The target is a HicB-like antitoxin domain-containing protein from Fastidiosibacteraceae. Its binding site spans a helix, strands and loops, with acidic side chains surrounding a nonpolar patch.

Target sequence: MRGDLMKYNINIQEDSNGEYLVTFPDVPEAVTTVEKLTELHTQAADALVSAFDFYIEDKKPIPIPQNIGVDYITLPVGLAAKVYLYNEWLASNLKKTDIASKIGIAPSNLDRLFNLRYRSKIEAIEQALGAFDKHLDIRVI

Starting sequence of the 77-residue minibinder: MSEEEIKKAQKGILEKSLKEIKENPEFFFEEFWRKVEEKGAEKGIKPENLGAEELVEILTPSDYAAFLRALRRYRRR

A model of the two together, with the target as the first chain:
Amino acid sequence: MRGDLMKYNINIQEDSNGEYLVTFPDVPEAVTTVEKLTELHTQAADALVSAFDFYIEDKKPIPIPQNIGVDYITLPVGLAAKVYLYNEWLASNLKKTDIASKIGIAPSNLDRLFNLRYRSKIEAIEQALGAFDKHLDIRVI
Amino acid sequence: MSEEEIKKAQKGILEKSLKEIKENPEFFFEEFWRKVEEKGAEKGIKPENLGAEELVEILTPSDYAAFLRALRRYRRR
Repeated sequence: MRGDLMKYNINIQEDSNGEYLVTFPDVPEAVTTVEKLTELHTQAADALVSAFDFYIEDKKPIPIPQNIGVDYITLPVGLAAKVYLYNEWLASNLKKTDIASKIGIAPSNLDRLFNLRYRSKIEAIEQALGAFDKHLDIRVI
Repeated sequence: MSEEEIKKAQKGILEKSLKEIKENPEFFFEEFWRKVEEKGAEKGIKPENLGAEELVEILTPSDYAAFLRALRRYRRR
């Protein structure tokens, strides 16, 4: 089942400095290093956000992996929701101003939803997804 | 993911960033310029004259990760 895992595959290799090199098979633009594996989730999510910004700049769909292997990280739910919102907006070919008008929010509030580093309320993201007849489905796994 | 696919993606990012790198060297000075200066000097090339193809070959994966961190700081300014 696609789209409901919010997971990205990782490869972890110990480098010559005793740190861990983390790469992402589905997002080749993302690379990071971590000193301790306890930092993995935070550092991996940050690397993915930075890579996702390049997809947004190029107006390309952000990759959503379909095949999850043994080693992966799970995106924070707020970030994952924004990734889906961006891909839906991109696929719609609608102007941001048209969407803002359709759901009754200020254009600046809509712009914040597309900023992956701005912390948006999940309810606001779902409201915007409603412009595309989509809703968030929440699971605890 | 093959090494070729990874290098192609890294080259693409470096190509998009070359103008920012060359026009704003102070943002990338610490970790990035040290490595680039060492390898550029080995080739007799100043850092500002290195293209994306050369950069992708002289940067290790860890160097590239550090470059991405610097680029993130620059773009958050």

The binder reaches this site mainly through helices 1 and 4. All structures and effects on binding here come from computation, with nothing measured. Each step mutates the running best, initially the starting design.

## Step 1: K16R, A65Q, L68E

Do K16R, A65Q and L68E preserve, improve or reduce predicted binding? They reduce it sharply, leaving no reliable pose. In the starting design, binder K16 pairs with target D58, A65 rests against target V31 and T32, and L68 against target F54. Arginine keeps the charge, but glutamine may crowd its spot, and glutamate brings charge to a nonpolar contact.

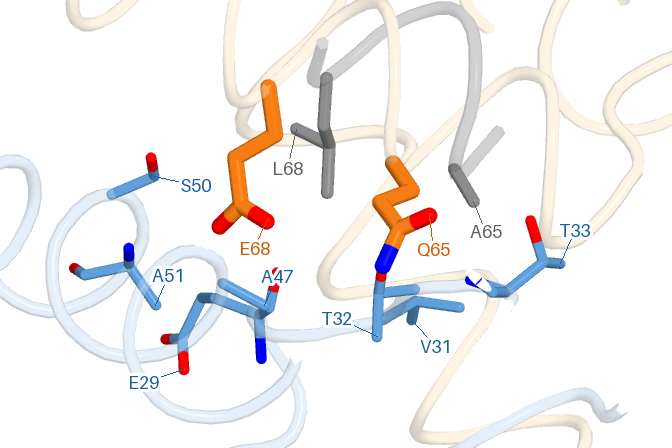
A65Q and L68E are laid onto the earlier pose near target V31, T32 and S50, with old side chains gray, new ones orange and target residues blue. Dashes in these pictures mark polar contacts in a single prediction; the text goes by what most predictions agree on, which may be fewer bonds.

## Step 2: S62Q, A65F, R76L

Would you expect tighter or looser binding with S62Q, A65F and R76L? Far looser, the model predicts, and it cannot place the binder with confidence. Binder S62 has little contact to lose. Leucine, however, cannot keep R76's salt bridge to target D46, and phenylalanine may be too bulky for alanine's place.

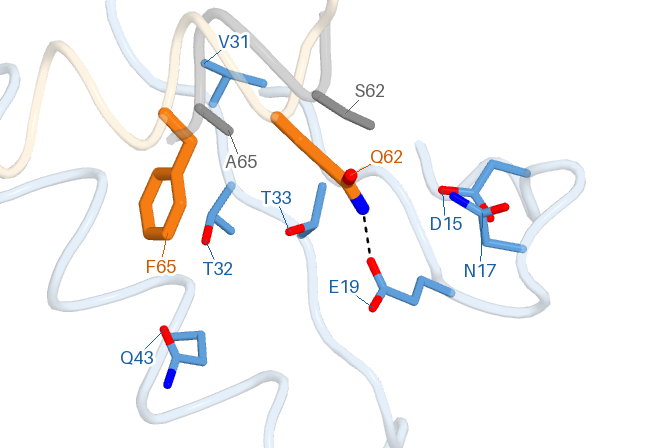
A65F and S62Q are shown near target D15, V31, T32 and T33.

## Step 3: I13Y, A65V

Is the I13Y, A65V version a better binder? No, it is predicted to be much poorer, with no dependable pose. Binder I13, in helix 1, lies against target E29 and F54. Both mutations enlarge side chains already touching the target, so crowding is plausible at either.

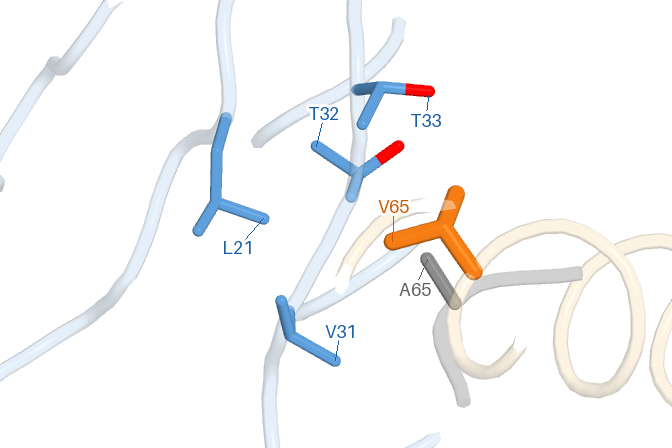
A65V is shown beside target V31 and T32.

## Step 4: N49D, R72Y

Is the binder improved by N49D and R72Y? It appears not; predicted binding hardly changes. Binder position 49, in a loop, makes no lasting target contact either way. Tyrosine 72 gives up arginine's salt bridge to target D46 and hydrogen bond to S50, but still touches S50 and hydrogen-bonds to target R117. Binder R75 also settles against target F54. The gains may offset the losses, and the starting design stays.

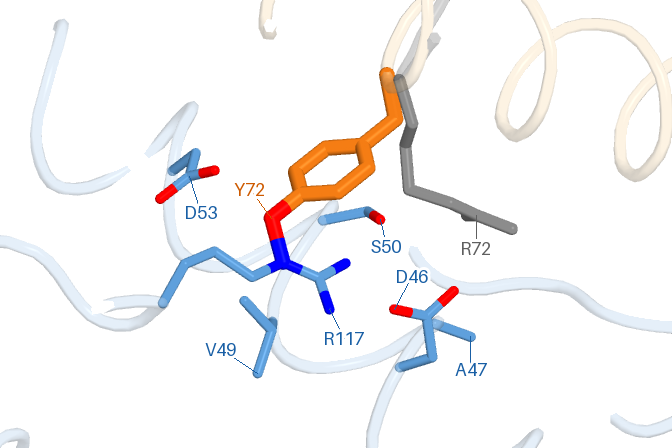
R72Y is shown among target D46, S50 and R117.

## Step 5: I13K, A65G

What do I13K and A65G do to binding? They badly impair it in the prediction, and the pose becomes uncertain. Lysine puts a charge where isoleucine meets target F54. Glycine removes the methyl group touching target V31 and T32, and tends to loosen helices. Either could be responsible.

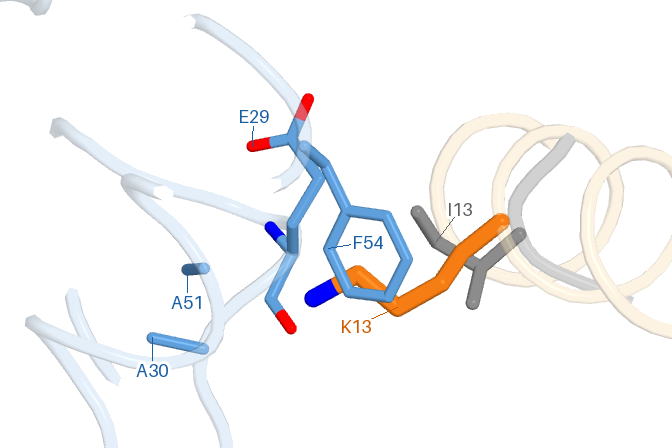
I13K is laid onto the earlier pose near target E29 and F54.

## Step 6: S62R, R72Q

Is predicted binding preserved, improved or reduced after S62R and R72Q? It is improved, and this becomes the running best. Serine 62 only grazes target D15, L21 and T33, whereas arginine is long enough to form a salt bridge with D15. Glutamine 72 stays against target S50 but loses its hydrogen bond there and the bridge to D46. Binder Y64 gains a hydrogen bond to the backbone of target E29. The new contacts probably outweigh the losses.

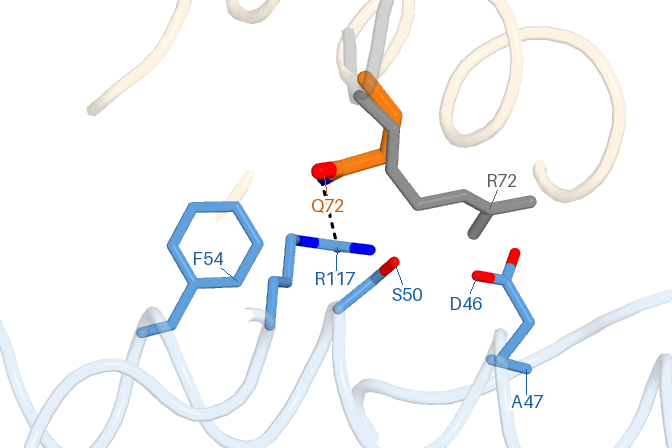
R72Q is shown near target D46, S50 and R117.

## Step 7: E31D, R62S, R69I

Does the E31D, R62S, R69I variant bind more tightly or more loosely? More loosely, by prediction. Binder loop position 31 stays clear of the target. Serine 62 forfeits the bridge to target D15, and isoleucine 69 trades a hydrogen bond to target T33 for a faint touch on T32. Binder Y64's backbone bond also goes. These polar losses likely explain the drop.

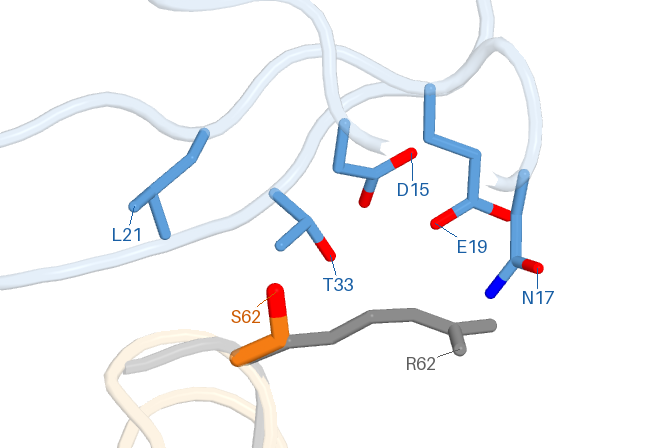
R62S is shown near target D15, L21 and T33.

## Step 8: R62Q, R75E, R76I

Do R62Q, R75E and R76I make a better binder? No, a poorer one in the model. The arginines' salt bridges to target D15, E57 and D46 all vanish. Glutamine 62 leans on target L21, while positions 75 and 76 lose steady contact. Binder E20 also comes near the like charge of target E57. New hydrogen bonds, from binder Q10 to target P28's backbone and binder R69 to target T32, apparently cannot compensate.

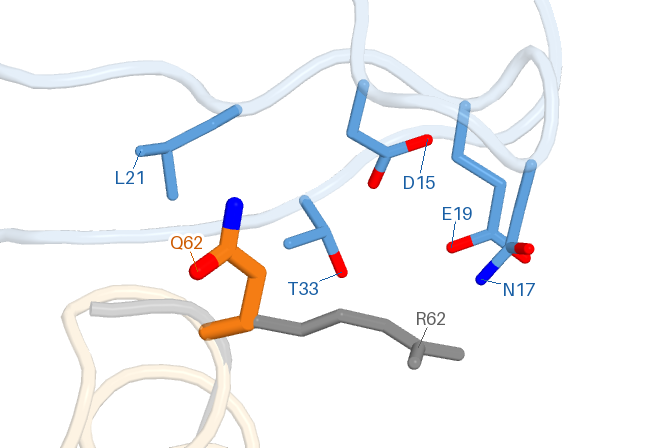
R62Q is shown near target D15, E19 and L21.

## Step 9: A65I, Q72H, R75N

Do A65I, Q72H and R75N help? It appears not; predicted binding falls steeply and no trustworthy pose emerges. Histidine changes the contact with target S50, and asparagine cannot keep the salt bridge to target E57. Every variant replacing binder A65 has lost its pose, suggesting a close fit against target V31 and T32, although that residue never changes alone.

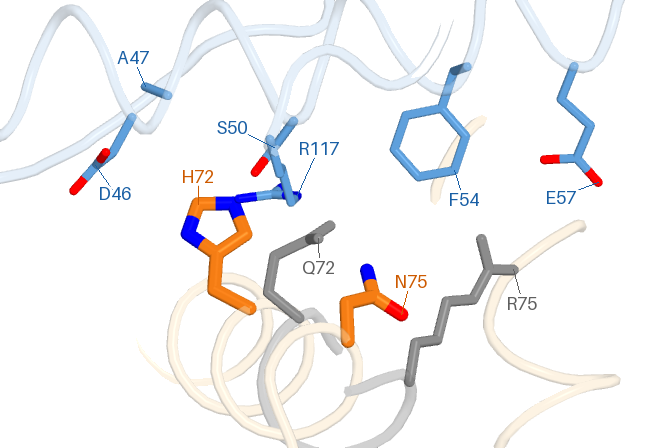
Q72H and R75N are shown near target S50, F54 and E57.

## Step 10: R62Y, R69Q, Q72S

And the effect of R62Y, R69Q and Q72S? Essentially none on predicted binding, so the running best stays. Tyrosine 62 replaces the salt bridge to target D15 with a hydrogen bond and lies against D15, L21 and T33. Glutamine 69 bonds to target T32 instead of T33, and serine 72 leaves target S50 to bond with R117. Binder K16 and R75 gain contact with target F54. Neutral polar groups can apparently substitute when they find partners.

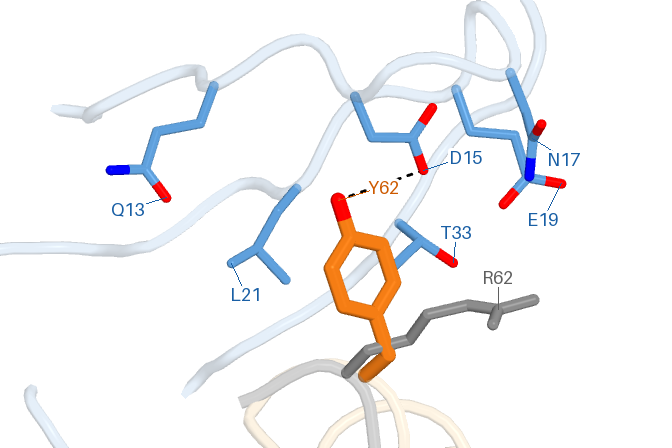
R62Y is shown with target D15, L21 and T33.

## Step 11: R62S, L68V

Do R62S and L68V preserve, improve or reduce predicted binding? They reduce it greatly. The bridge to target D15 goes, as does binder Y64's backbone bond. Leucine 68, which in the running best only brushes target E29 and V31, gives way to a valine grazing target S50. R62S accompanies a smaller drop in step 7, casting suspicion on valine, a poor helix former, but the contacts do not explain so large a fall.

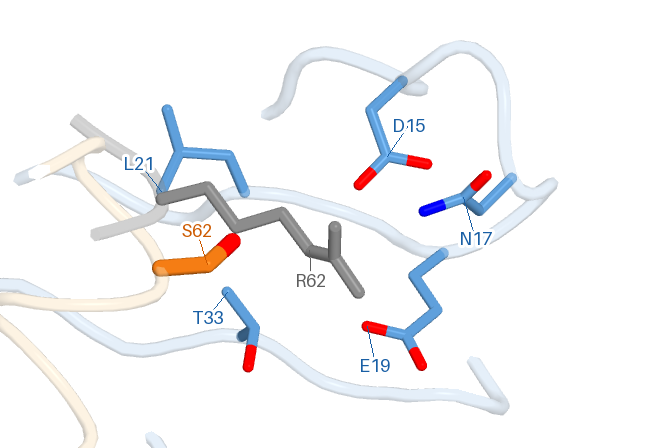
R62S is shown beside target D15 and T33.

## Step 12: L68Q, R69Q

Should we expect a tighter or looser hold with L68Q and R69Q? Looser, the model says. Glutamine 68 turns leucine's light contact into a hydrogen bond with target E29's backbone, while binder Y64 loses its own bond to that residue. Position 69 again switches from target T33 to T32. Since R69Q is tolerated in step 10's combination, L68Q is the likelier cause.

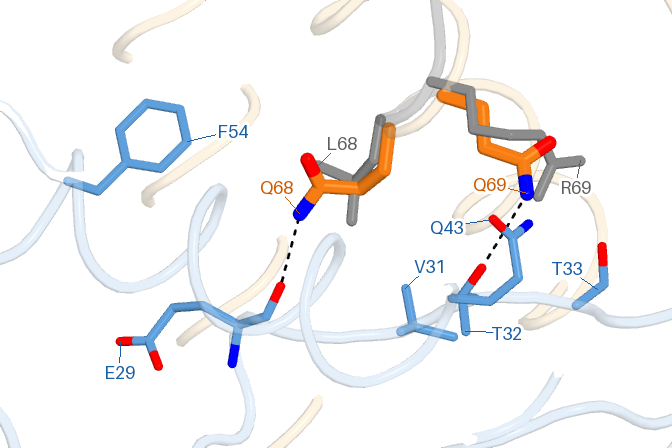
L68Q and R69Q are shown near target E29, V31, T32 and T33.

## Step 13: Q10K, L71F, R75K

Is the Q10K, L71F, R75K version better than the running best? No, it is predicted to be far poorer, and its placement is unreliable. Binder Q10 skims target P28 and V31, so lysine brings charge near nonpolar groups. Phenylalanine may crowd target F54, where L71 sits, and lysine 75 may reach target E57 less well than arginine. We cannot separate these effects.

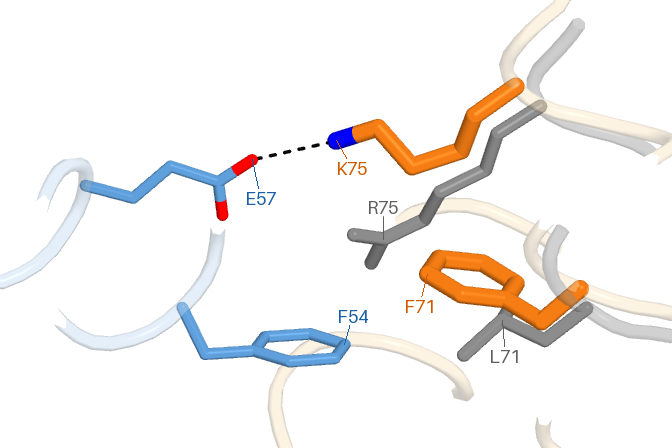
R75K and L71F are shown with target F54 and E57.

## Step 14: I13V, E31D

Is the binder improved by I13V and E31D? It appears so: predicted binding strengthens, giving a new running best. Valine keeps isoleucine's contacts with target E29 and F54, while binder position 31 still has no steady partner. Binder I6 now meets target P28, Q10 bonds to that proline's backbone, and K16 reaches target F54. The smaller side chain may let helix 1 sit closer, though its effect is not isolated.

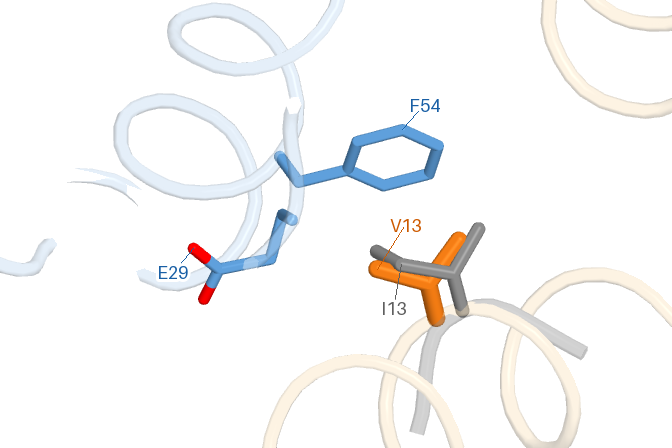
I13V is shown against target E29 and F54.

## Step 15: K8E, F29E, Q72R

How do K8E, F29E and Q72R affect binding? They improve it in the prediction, and all are carried forward. Binder positions 8 and 29 make no lasting target contact before or after. Glutamine 72 by now only grazes target S50 and R117; arginine rests on S50 and restores the bridge to D46. Binder L68 gains contact with target V31, while R76 stops resting on target R117. The restored bridge is the likeliest contributor, which suggests step 6 gains despite R72Q.

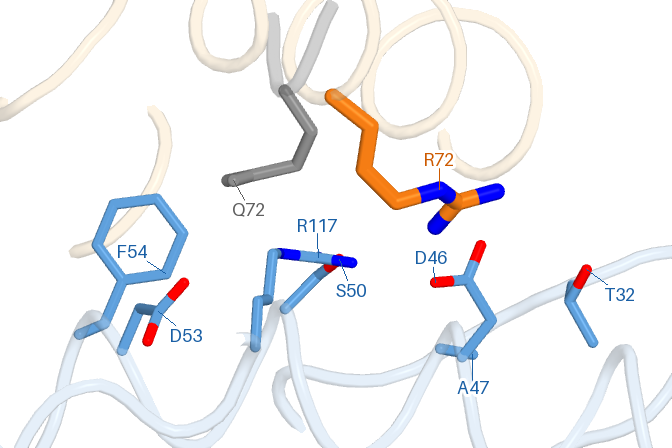
Q72R is shown near target D46, S50 and R117.

## Step 16: V13W, L68W

Is predicted binding preserved, improved or reduced with V13W and L68W? It is heavily reduced, with no credible pose. Binder V13 fits against target E29 and F54, and L68 against target V31. Tryptophan is nonpolar too, but probably too large for one or both spaces.

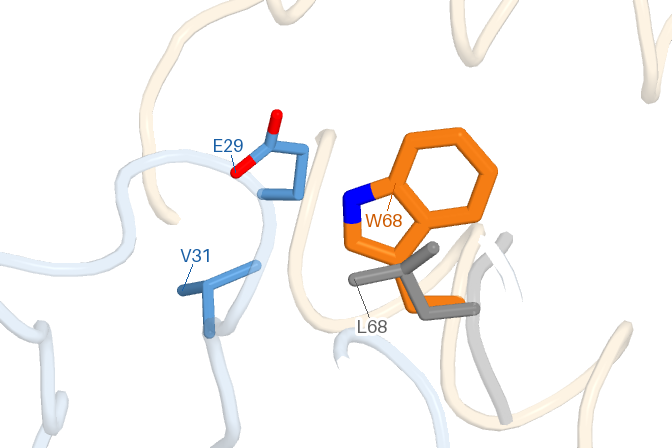
L68W is shown near target E29 and V31.

## Step 17: Q10F, K16G, Y64G

Would Q10F, K16G and Y64G tighten or loosen binding? They are predicted to loosen it drastically, and the model finds no convincing placement. Phenylalanine lacks glutamine's amide for bonding to target P28's backbone. The glycines strip away the side chains through which K16 holds target F54 and D58, and Y64 holds target E29 and V31. They may also destabilize their helices.

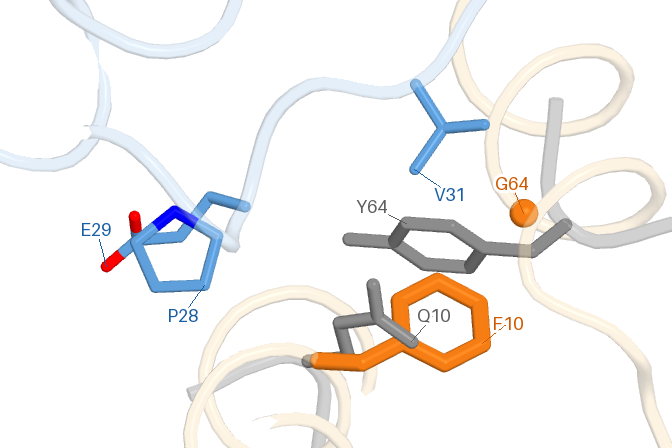
Q10F and Y64G are laid onto the earlier pose near target P28, E29 and V31.

## What the target wants

The best design overall comes from step 15 and differs from the start by K8E, I13V, F29E, E31D and S62R. Its interface is modelled with confidence, and its predicted binding is far better than the starting design's.

Final sequence: MSEEEIKEAQKGVLEKSLKEIKENPEFFEEDFWRKVEEKGAEKGIKPENLGAEELVEILTPRDYAAFLRALRRYRRR

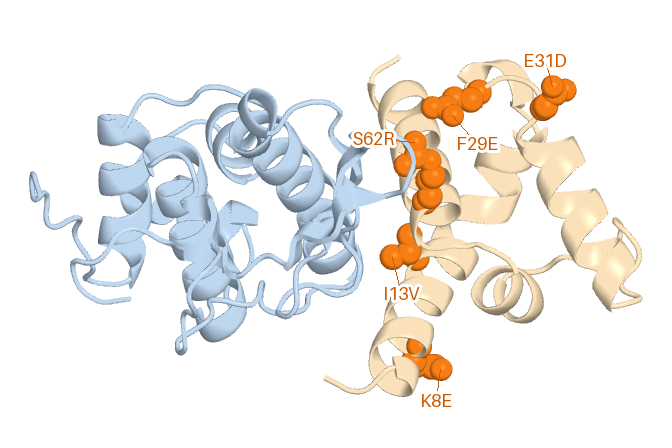
The final complex shows the target in pale blue, the binder in pale orange and side chains that differ from the start as orange spheres.

The predictions favor compact nonpolar side chains at the center: binder V13 and L71 against target F54, A65 against target V31 and T32, and L68 against target V31. Nearby, they favor hydrogen bonds from binder Q10 and Y64 to the backbone of target P28 and E29, and from binder R69 to target T33.

Around this center, they favor long, positive side chains facing the target's acids: binder K16 with D58, R62 with D15 and E19, R72 and R76 with D46, and R75 with E57. Positions 62, 69 and 72 also accept some neutral residues that find hydrogen-bond partners.

The predictions argue against replacing binder A65 or L68, putting bulk or charge at 13, enlarging L71, introducing glycine at helix contacts, or removing salt bridges without adequate replacement. Because mutations always come in combination, each preference for a single position remains an inference.